# Tuning a nanobody against an Ahrensiaceae transcriptional regulatory protein

The target, a transcriptional regulatory protein from Ahrensiaceae: MSKVAERKARLHEQLIEAAETRIEAHSVGRLHARDLAADVGCSIGTIYNLFDDLDALILHVSFRTLKRIDTVMAESIADTGETEPLAHMVTLGRTYCDFAVTNRNLWGALFEHALPADYPLPGWVLEGQLSLFRHIEKPLTHYMKGSDPMLVGRTARSLFSMVHGMVSLSLERRVSGVNLDMLNEQTEFMIRTFVKGLEAS

The starting binder, a 113-residue nanobody: DVQLVESGGGLVQPGGSLRLSCAASESVSDWFYPAWYRQGPGEQRELVAVILYDGIILYADSVKGRFTISRDNAKNMVYLLMSNLRPEDTAVYYCNRDFEDPWGQGTQVTVSS

The predicted pose of the binder on its target:
Amino acid sequence: MSKVAERKARLHEQLIEAAETRIEAHSVGRLHARDLAADVGCSIGTIYNLFDDLDALILHVSFRTLKRIDTVMAESIADTGETEPLAHMVTLGRTYCDFAVTNRNLWGALFEHALPADYPLPGWVLEGQLSLFRHIEKPLTHYMKGSDPMLVGRTARSLFSMVHGMVSLSLERRVSGVNLDMLNEQTEFMIRTFVKGLEAS
Amino acid sequence: DVQLVESGGGLVQPGGSLRLSCAASESVSDWFYPAWYRQGPGEQRELVAVILYDGIILYADSVKGRFTISRDNAKNMVYLLMSNLRPEDTAVYYCNRDFEDPWGQGTQVTVSS
């Protein structure tokens, strides 16, 4: 690798790290190229030589956030030694809620930052998004034995959507949202009730 | 203990076509996310194409309109039809069922003039 290529790769990573730090502290809505340039010690023009636009940079940060969620979910199950499928699903739900509350600004950049409708998505983004659903699909398969994988996948997405909606409304403090201090308890209640419904089917 | 065997790679000129095949020791009809990945020199493995739970197919933008993933349950095979190949498609190609171990050895695709 040439010295020029090494410098570009280093700047690319430094810009992603600087953007992540800024988003974590101040939210994605306050991210400005001039501040990033100052943080890293480069020009605004250098940023746009490395990234097509600010959304491309934000997408890289969002991918790192996806990887953090994946890691925290995997660790939460490993740390508890959780083998019972319902308790496993409850642990995943509580872990997601805790992540969103603790990392509100990074979570918001991932799930609430609007991209243009036709914004190109790299394969590594697609993989990251789909990999999170495997965490839900695995324990869910226990309760849906013999079911078409397509029904399991749809059910996993429905369950995620319900939990995500509760988290999102609670974080925005909407009248329709559950109070933040009850979020974990209501998430657990909803998951247990949902699974009870699957068993009755 | 699932075994995956990719085949169909080779050396091809730009604009050419190849069909990759994926054989598995288990039924591919049970796969959640029949998928193809690729890994270029010094790069991380990247998702190229996937069949979703409801039959919708997603492609990475870099291959949209040129690549087609399919699953043939009767032959127990997953395929990747690649057309209008470009030098940047040079990579080792892997199939997978759900983004996790096990991985096969892959099949090399090299596009050069």

The site is a mostly helical surface of the target. It runs from a loop at Pro120, past the hydrophobic Leu126 and Leu130 and the charged Arg134, Glu137 and Lys138, to a stretch from Pro149 to Arg157. The nanobody meets it with all three CDR loops and part of its framework.

Numbering is sequential along each chain and follows no antibody scheme, so every residue numbered 120 or higher is the target's. All structures and binding effects here come from computational prediction, not from experiment. Each variant is built on, and compared with, the best design so far, called the baseline.

## 1. F32Y

The binder's Phe32, in CDR1, rests against the target's Glu137, Pro149 and Val152. Is F32Y predicted to give a stronger binder, a weaker one, or no change?

A much weaker one. The variant has no reliable bound arrangement, which suggests that this niche has little room for an added hydroxyl.

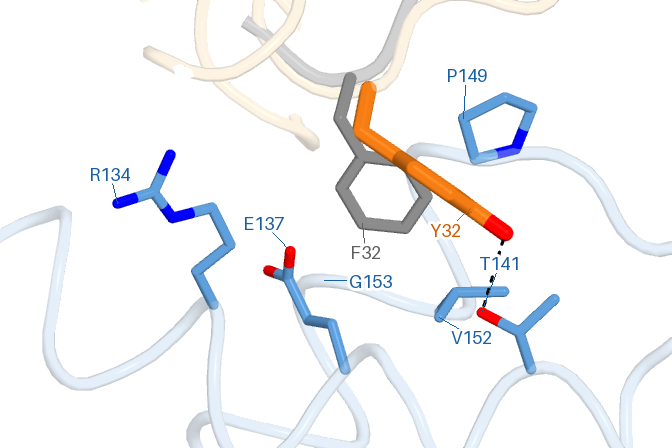
F32Y, with the old side chain in gray, the new one in orange, and target residues including Glu137, Pro149 and Val152 in blue. Only one of the repeated predictions is pictured each time, with dashes for its possible hydrogen bonds; the text follows the consensus of the predictions, so the two can differ.

## 2. D54P and G55L

In CDR2, Asp54 and Gly55 only graze the target's Met150. What do D54P and G55L together do to predicted affinity?

They lower it sharply, and the binder's placement becomes uncertain. Adding proline and removing glycine both restrict the backbone and may distort the loop, though this pair cannot separate their effects.

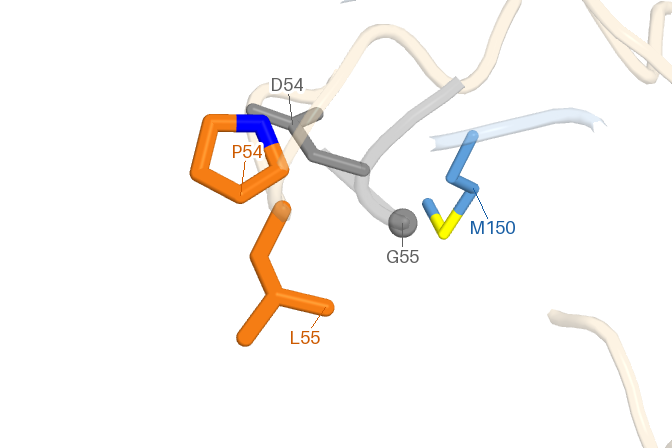
D54P and G55L beside the target's Met150.

## 3. D54F

D54F alone puts an aromatic ring where Asp54 brushes the target's Met150. Does it strengthen the modelled hold?

No, predicted binding gets far weaker, with no dependable contacts to inspect. A ring near methionine sounds attractive, but the small, polar aspartate may matter more for the turn of the loop.

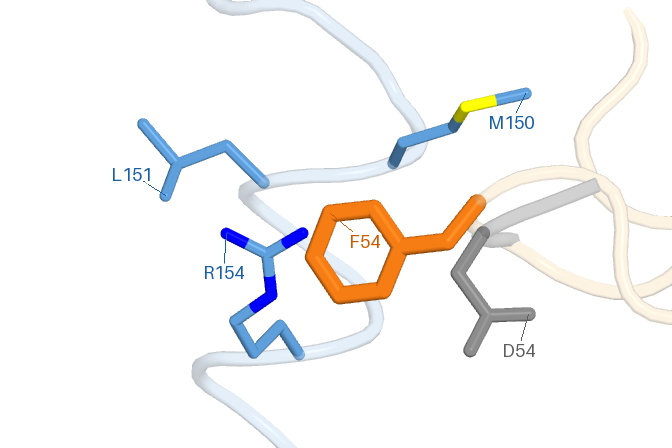
D54F laid onto the baseline's pose, near the target's Met150, Leu151 and Arg154.

## 4. Y33F

Tyr33 of CDR1 lies against the target's Glu137 and hydrogen-bonds to both Glu137 and Arg157. Is Y33F predicted to strengthen or weaken binding?

To weaken it greatly, leaving no convincing complex. Phenylalanine keeps the ring and drops only the hydroxyl, so the lost hydrogen bonds are the likely cause.

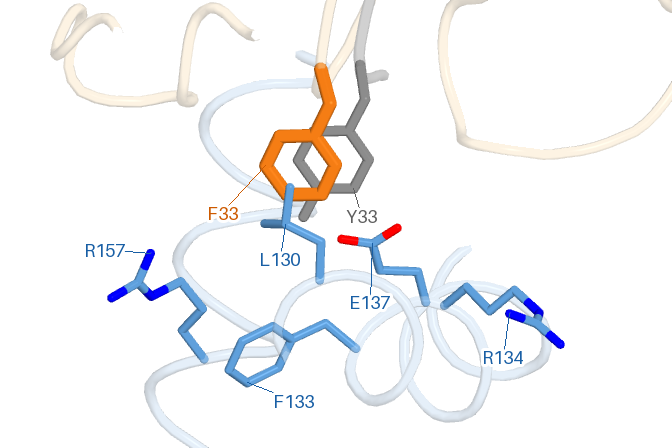
Y33F among the target's Leu130, Arg134, Glu137 and Arg157.

## 5. G55V

The binder's Gly55 makes only glancing contact with the target's Met150. Would you expect G55V to loosen the hold?

Yes, the predicted hold loosens a great deal, and the binder finds no settled position. Glycine allows backbone angles that branched valine resists, and the CDR2 turn may need them. That would also fit the earlier variant containing G55L.

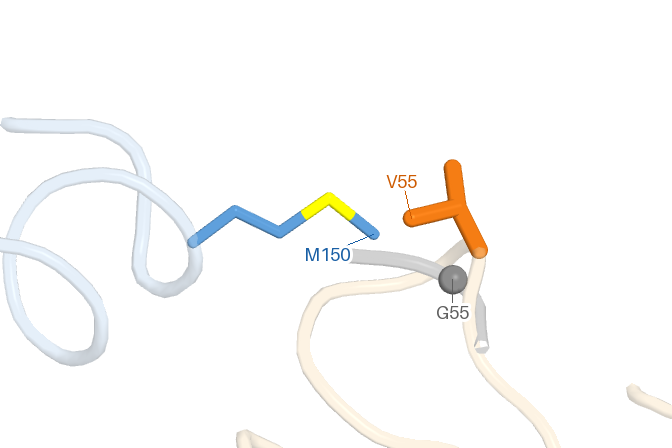
G55V superimposed on the baseline's pose, beside the target's Met150.

## 6. D54Y

Asp54 sits at the edge of the interface, just reaching the target's Met150. After D54Y, does the modelled binder bind more or less avidly?

Far less avidly, it seems, and no trustworthy pose emerges. Tyrosine fares like phenylalanine despite its hydroxyl, pointing to either unwelcome bulk or the loss of aspartate.

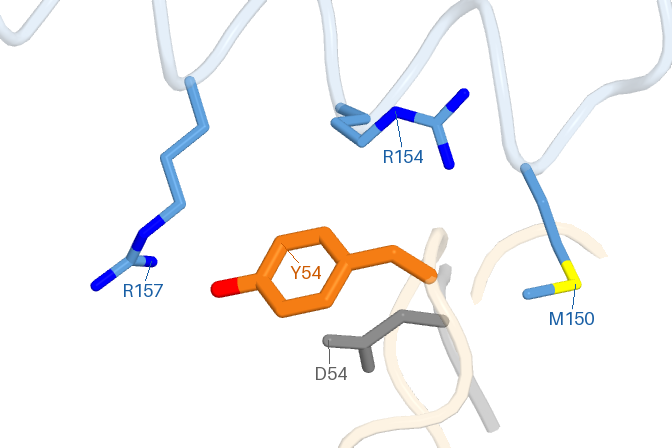
D54Y near the target's Met150, Arg154 and Arg157.

## 7. D98S

Asp98, in CDR3, lightly touches the target's Arg134. Where does D98S belong: stronger binder, weaker binder, or no change?

Weaker binder, by prediction, though the drop is smaller than those so far. Its contacts cannot be read with confidence. Serine removes a negative charge near arginine, an attraction that may help even without close contact.

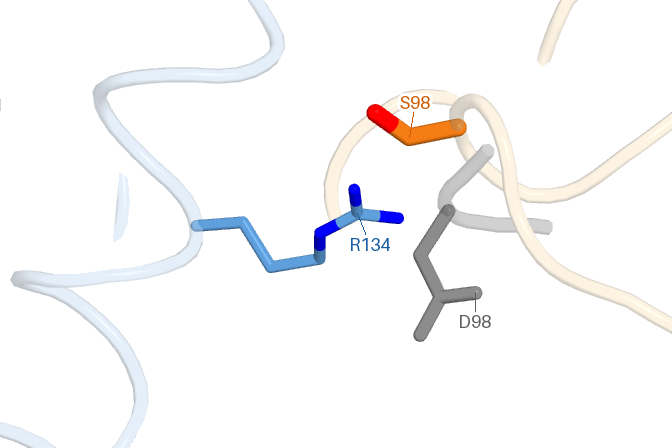
D98S beside the target's Arg134.

## 8. Y33W

Tyr33 links the target's Glu137 and Arg157 through hydrogen bonds. What does Y33W do to computed affinity?

It lowers it steeply, leaving the binding geometry unresolved. Tryptophan can donate a hydrogen bond, but it is bulkier and probably cannot replace a hydroxyl that both donates and accepts.

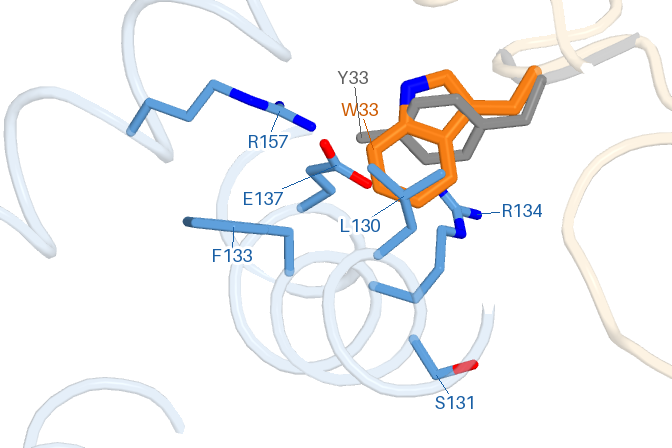
Y33W laid onto the baseline's pose, among the target's Leu130, Arg134, Glu137 and Arg157.

## 9. I56S and I57L

Neither Ile56 nor Ile57, in CDR2, keeps a steady contact with the target. Do I56S and I57L strengthen the modelled hold?

Yes, predicted binding strengthens, and both mutations enter the baseline. Neither new residue engages the target consistently, and the binder's Asp61 loses a hydrogen bond to the backbone of the target's Leu121. These changes do not explain the gain, and neither mutation can be credited alone.

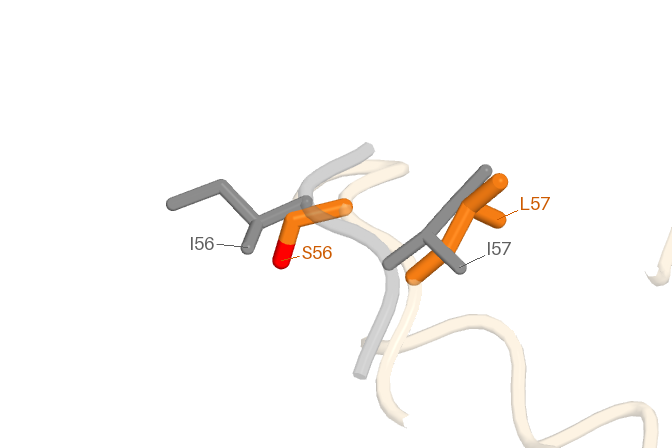
I56S and I57L, with no target residue near enough to draw.

## 10. F32N

In the new baseline, Phe32 nestles among the target's Arg134, Glu137, Pro149, Val152 and Gly153. Is F32N predicted to strengthen or weaken binding?

To weaken it severely, with no well-defined complex. Small, polar asparagine probably cannot fill the space the ring occupies. Together with F32Y, this suggests a niche closely matched to phenylalanine.

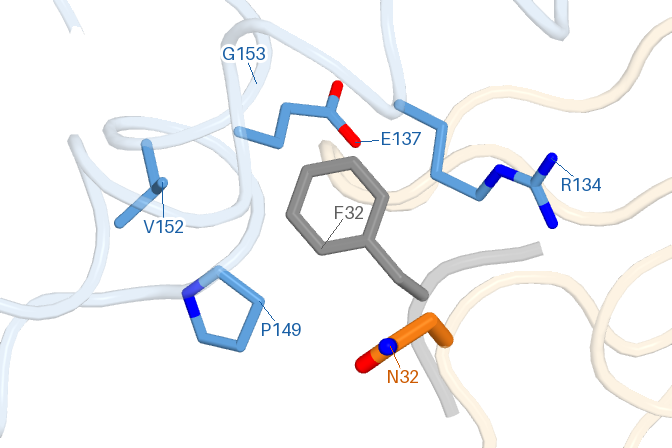
F32N among the target's Arg134, Glu137, Pro149, Val152 and Gly153.

## 11. Y33F and F99R

Tyr33 and CDR3's Phe99 both press against the target's Leu130 and Arg134, and Tyr33 still hydrogen-bonds to Glu137 and Arg157. Would you expect Y33F with F99R to loosen the hold?

Yes, the predicted hold is far looser and the pose unreliable. Arg99 might repel the target's Arg134, but Y33F was already damaging alone, so the contribution of F99R is unknown.

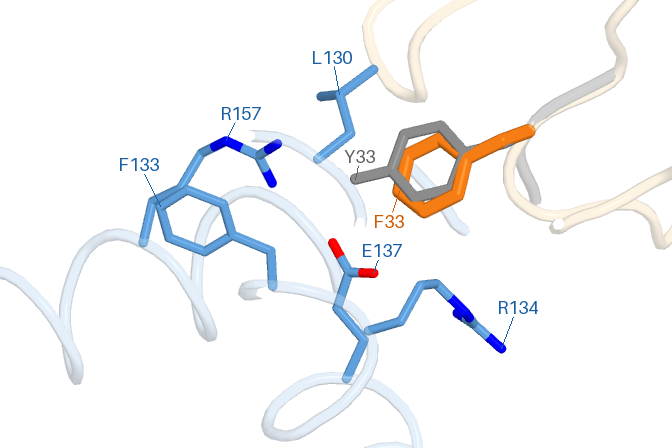
This variant's Y33F laid onto the baseline's pose, near the target's Leu130, Arg134, Glu137 and Arg157.

## 12. D54T and D98E

Asp54 still skims the target's Met150, while Asp98 now lies against Arg134 and forms a salt bridge with it. After D54T and D98E, is modelled binding more or less avid?

Much less avid, apparently, with no clear placement. Glutamate keeps the charge but may be too long for the bridge, and threonine may disturb CDR2. Either or both could be responsible.

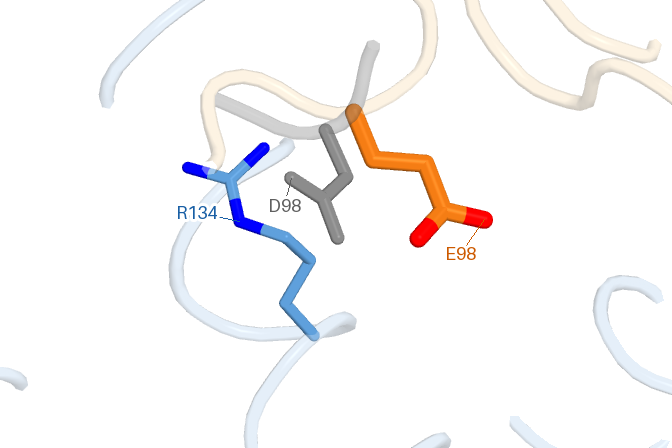
This variant's D98E beside the target's Arg134.

## 13. Y53M

Tyr53 of CDR2 lies across the target's Met150, Gly153, Arg154 and Arg157. Would you class Y53M as a stronger binder, a weaker one, or no change?

A far weaker one in the prediction, which cannot place it securely. The target's Gly153 leaves a shallow hollow in the helix, and a flat ring probably covers it better than flexible methionine.

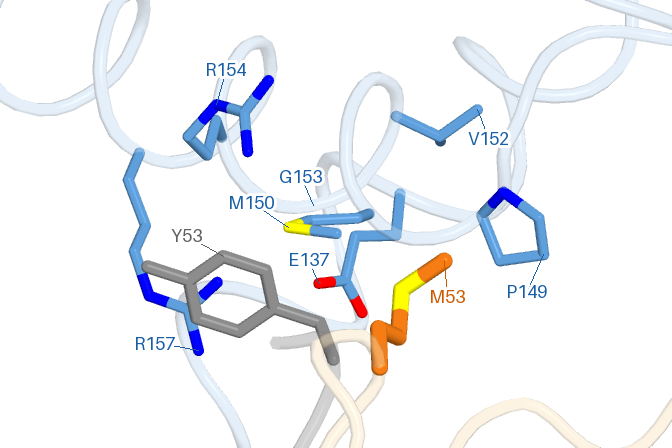
Y53M facing the target's Met150, Gly153, Arg154 and Arg157.

## 14. Y33F and D54L

Tyr33 holds the target's Glu137 and Arg157 by hydrogen bonds, whereas Asp54 hardly reaches Met150. What do Y33F and D54L do to predicted affinity?

They lower it greatly, and no credible pose remains. Leucine evidently does not make up for the missing hydroxyl, although its own effect is not isolated.

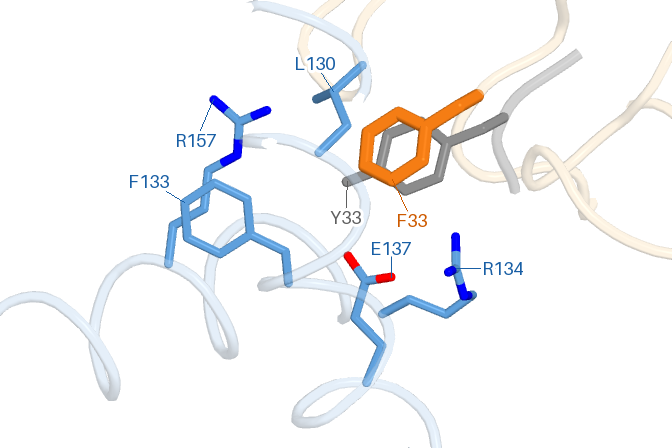
This variant's Y33F among the target's Leu130, Arg134, Glu137 and Arg157.

## 15. Y59D

Tyr59, at the end of CDR2, has only marginal contact with the target's Leu126. Does Y59D strengthen the modelled hold?

Yes, predicted binding is much stronger, and Y59D joins the baseline. Asp59 itself only grazes Leu126, but the binder's Asp61 now packs against the target's Leu121 and Pro122, and Phe99 against Ser131. Replacing the large ring may let the surrounding surface settle closer.

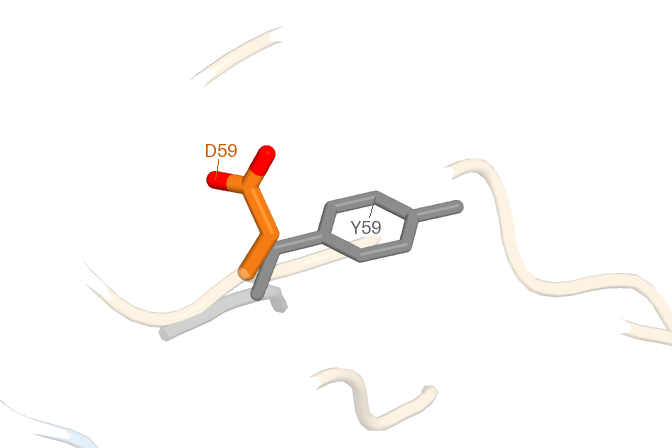
Y59D, with no target residue close enough to be shown.

## 16. L52S

Leu52, in CDR2, makes a hydrophobic contact with the target's Leu130. Is L52S predicted to strengthen or weaken binding?

To strengthen it, so L52S is carried forward too. Ser52 scarcely meets Leu130, but the binder's Tyr33 picks up packing there, while Tyr53 loses its contact with the target's Met150. The smaller side chain may give Tyr33 room to sit better.

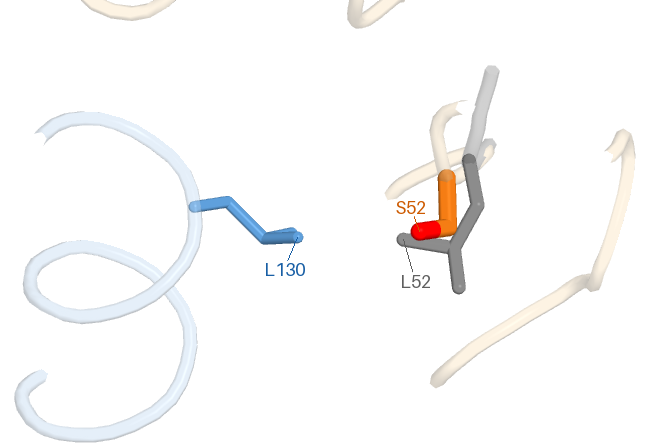
L52S beside the target's Leu130.

## 17. E100K

Glu100 of CDR3 forms salt bridges with the target's Arg134 and Lys138. Would you expect the charge reversal E100K to loosen the hold?

No, the predicted hold is about the same, and the baseline keeps Glu100. Lys100 makes no lasting target contact. The bridges may be exposed to water and worth little, and lysine can probably swing away from the like charges.

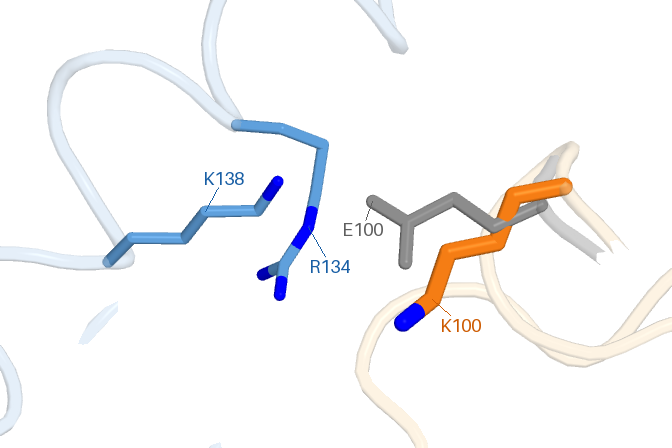
E100K near the target's Arg134 and Lys138.

## 18. Y53E and D98W

Tyr53 covers the target's Gly153, Arg154 and Arg157, and Asp98 pairs with Arg134. After Y53E and D98W, does the modelled binder bind more or less avidly?

Far less avidly, it seems, with no reliable complex. The variant gives up both a packing ring and a salt bridge. Earlier single mutations suggest that each position matters, but their shares here cannot be separated.

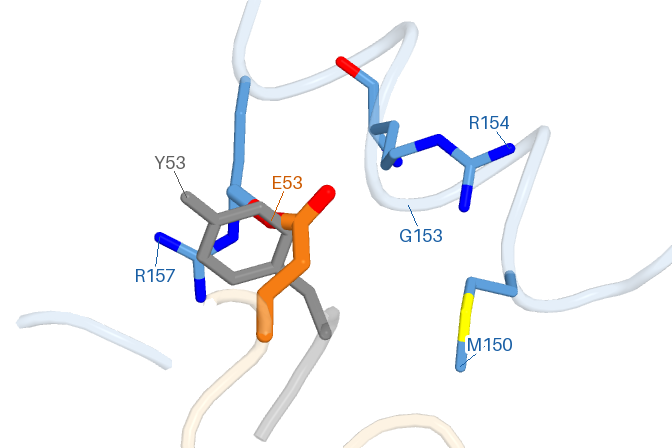
This variant's Y53E facing the target's Met150, Gly153, Arg154 and Arg157.

## The resulting design

The best design is variant 16, which carries L52S, I56S, I57L and Y59D. It is predicted to bind far better than the starting nanobody, and its interface is modelled with confidence.

Its sequence: DVQLVESGGGLVQPGGSLRLSCAASESVSDWFYPAWYRQGPGEQRELVAVISYDGSLLDADSVKGRFTISRDNAKNMVYLLMSNLRPEDTAVYYCNRDFEDPWGQGTQVTVSS

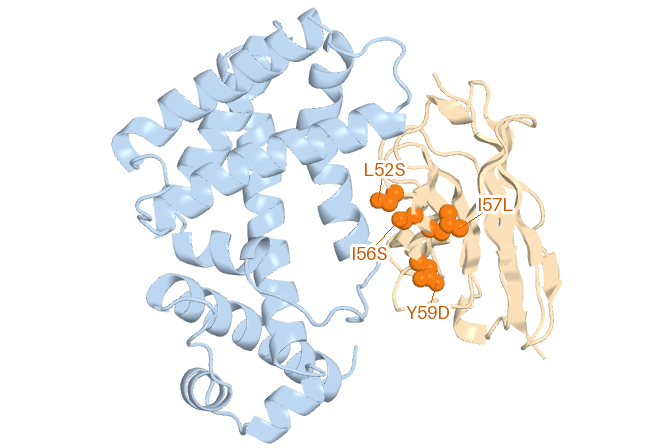
The whole final complex, with the target in pale blue, the binder in pale orange, and the side chains that differ from the start as orange spheres.

## What this target wants from a binder

The predictions favor three aromatic binder residues at the heart of the interface. Position 32 suits a plain phenylalanine ring against the target's Pro149 and Val152. Position 33 suits tyrosine, whose hydroxyl can link Glu137 and Arg157. Position 53 suits a tyrosine lying over Gly153, between Arg154 and Arg157. Beside these, the short, acidic Asp98 is favored opposite the target's Arg134, whereas the salt bridges of Glu100 appear dispensable.

Further along the site, the binder's Leu47, Val50, Leu58 and Phe99 cover the patch around the target's Leu126 and Leu130. Tyr37 hydrogen-bonds to the target's Glu127, and Asp61 meets the loop from Pro120 to Pro122. None of these binder positions is mutated alone, so their roles rest on the modelled structure.

The predicted gains all come from CDR2: smaller polar residues at 52 and 59, and Ser56 with Leu57 as a pair. None of the four makes substantial target contact, so they probably help their neighbors fit. The predictions argue against replacing the three central rings, removing the charge at 98, or putting bulky or hydrophobic side chains in place of Asp54 and Gly55, however little those two seem to touch the target.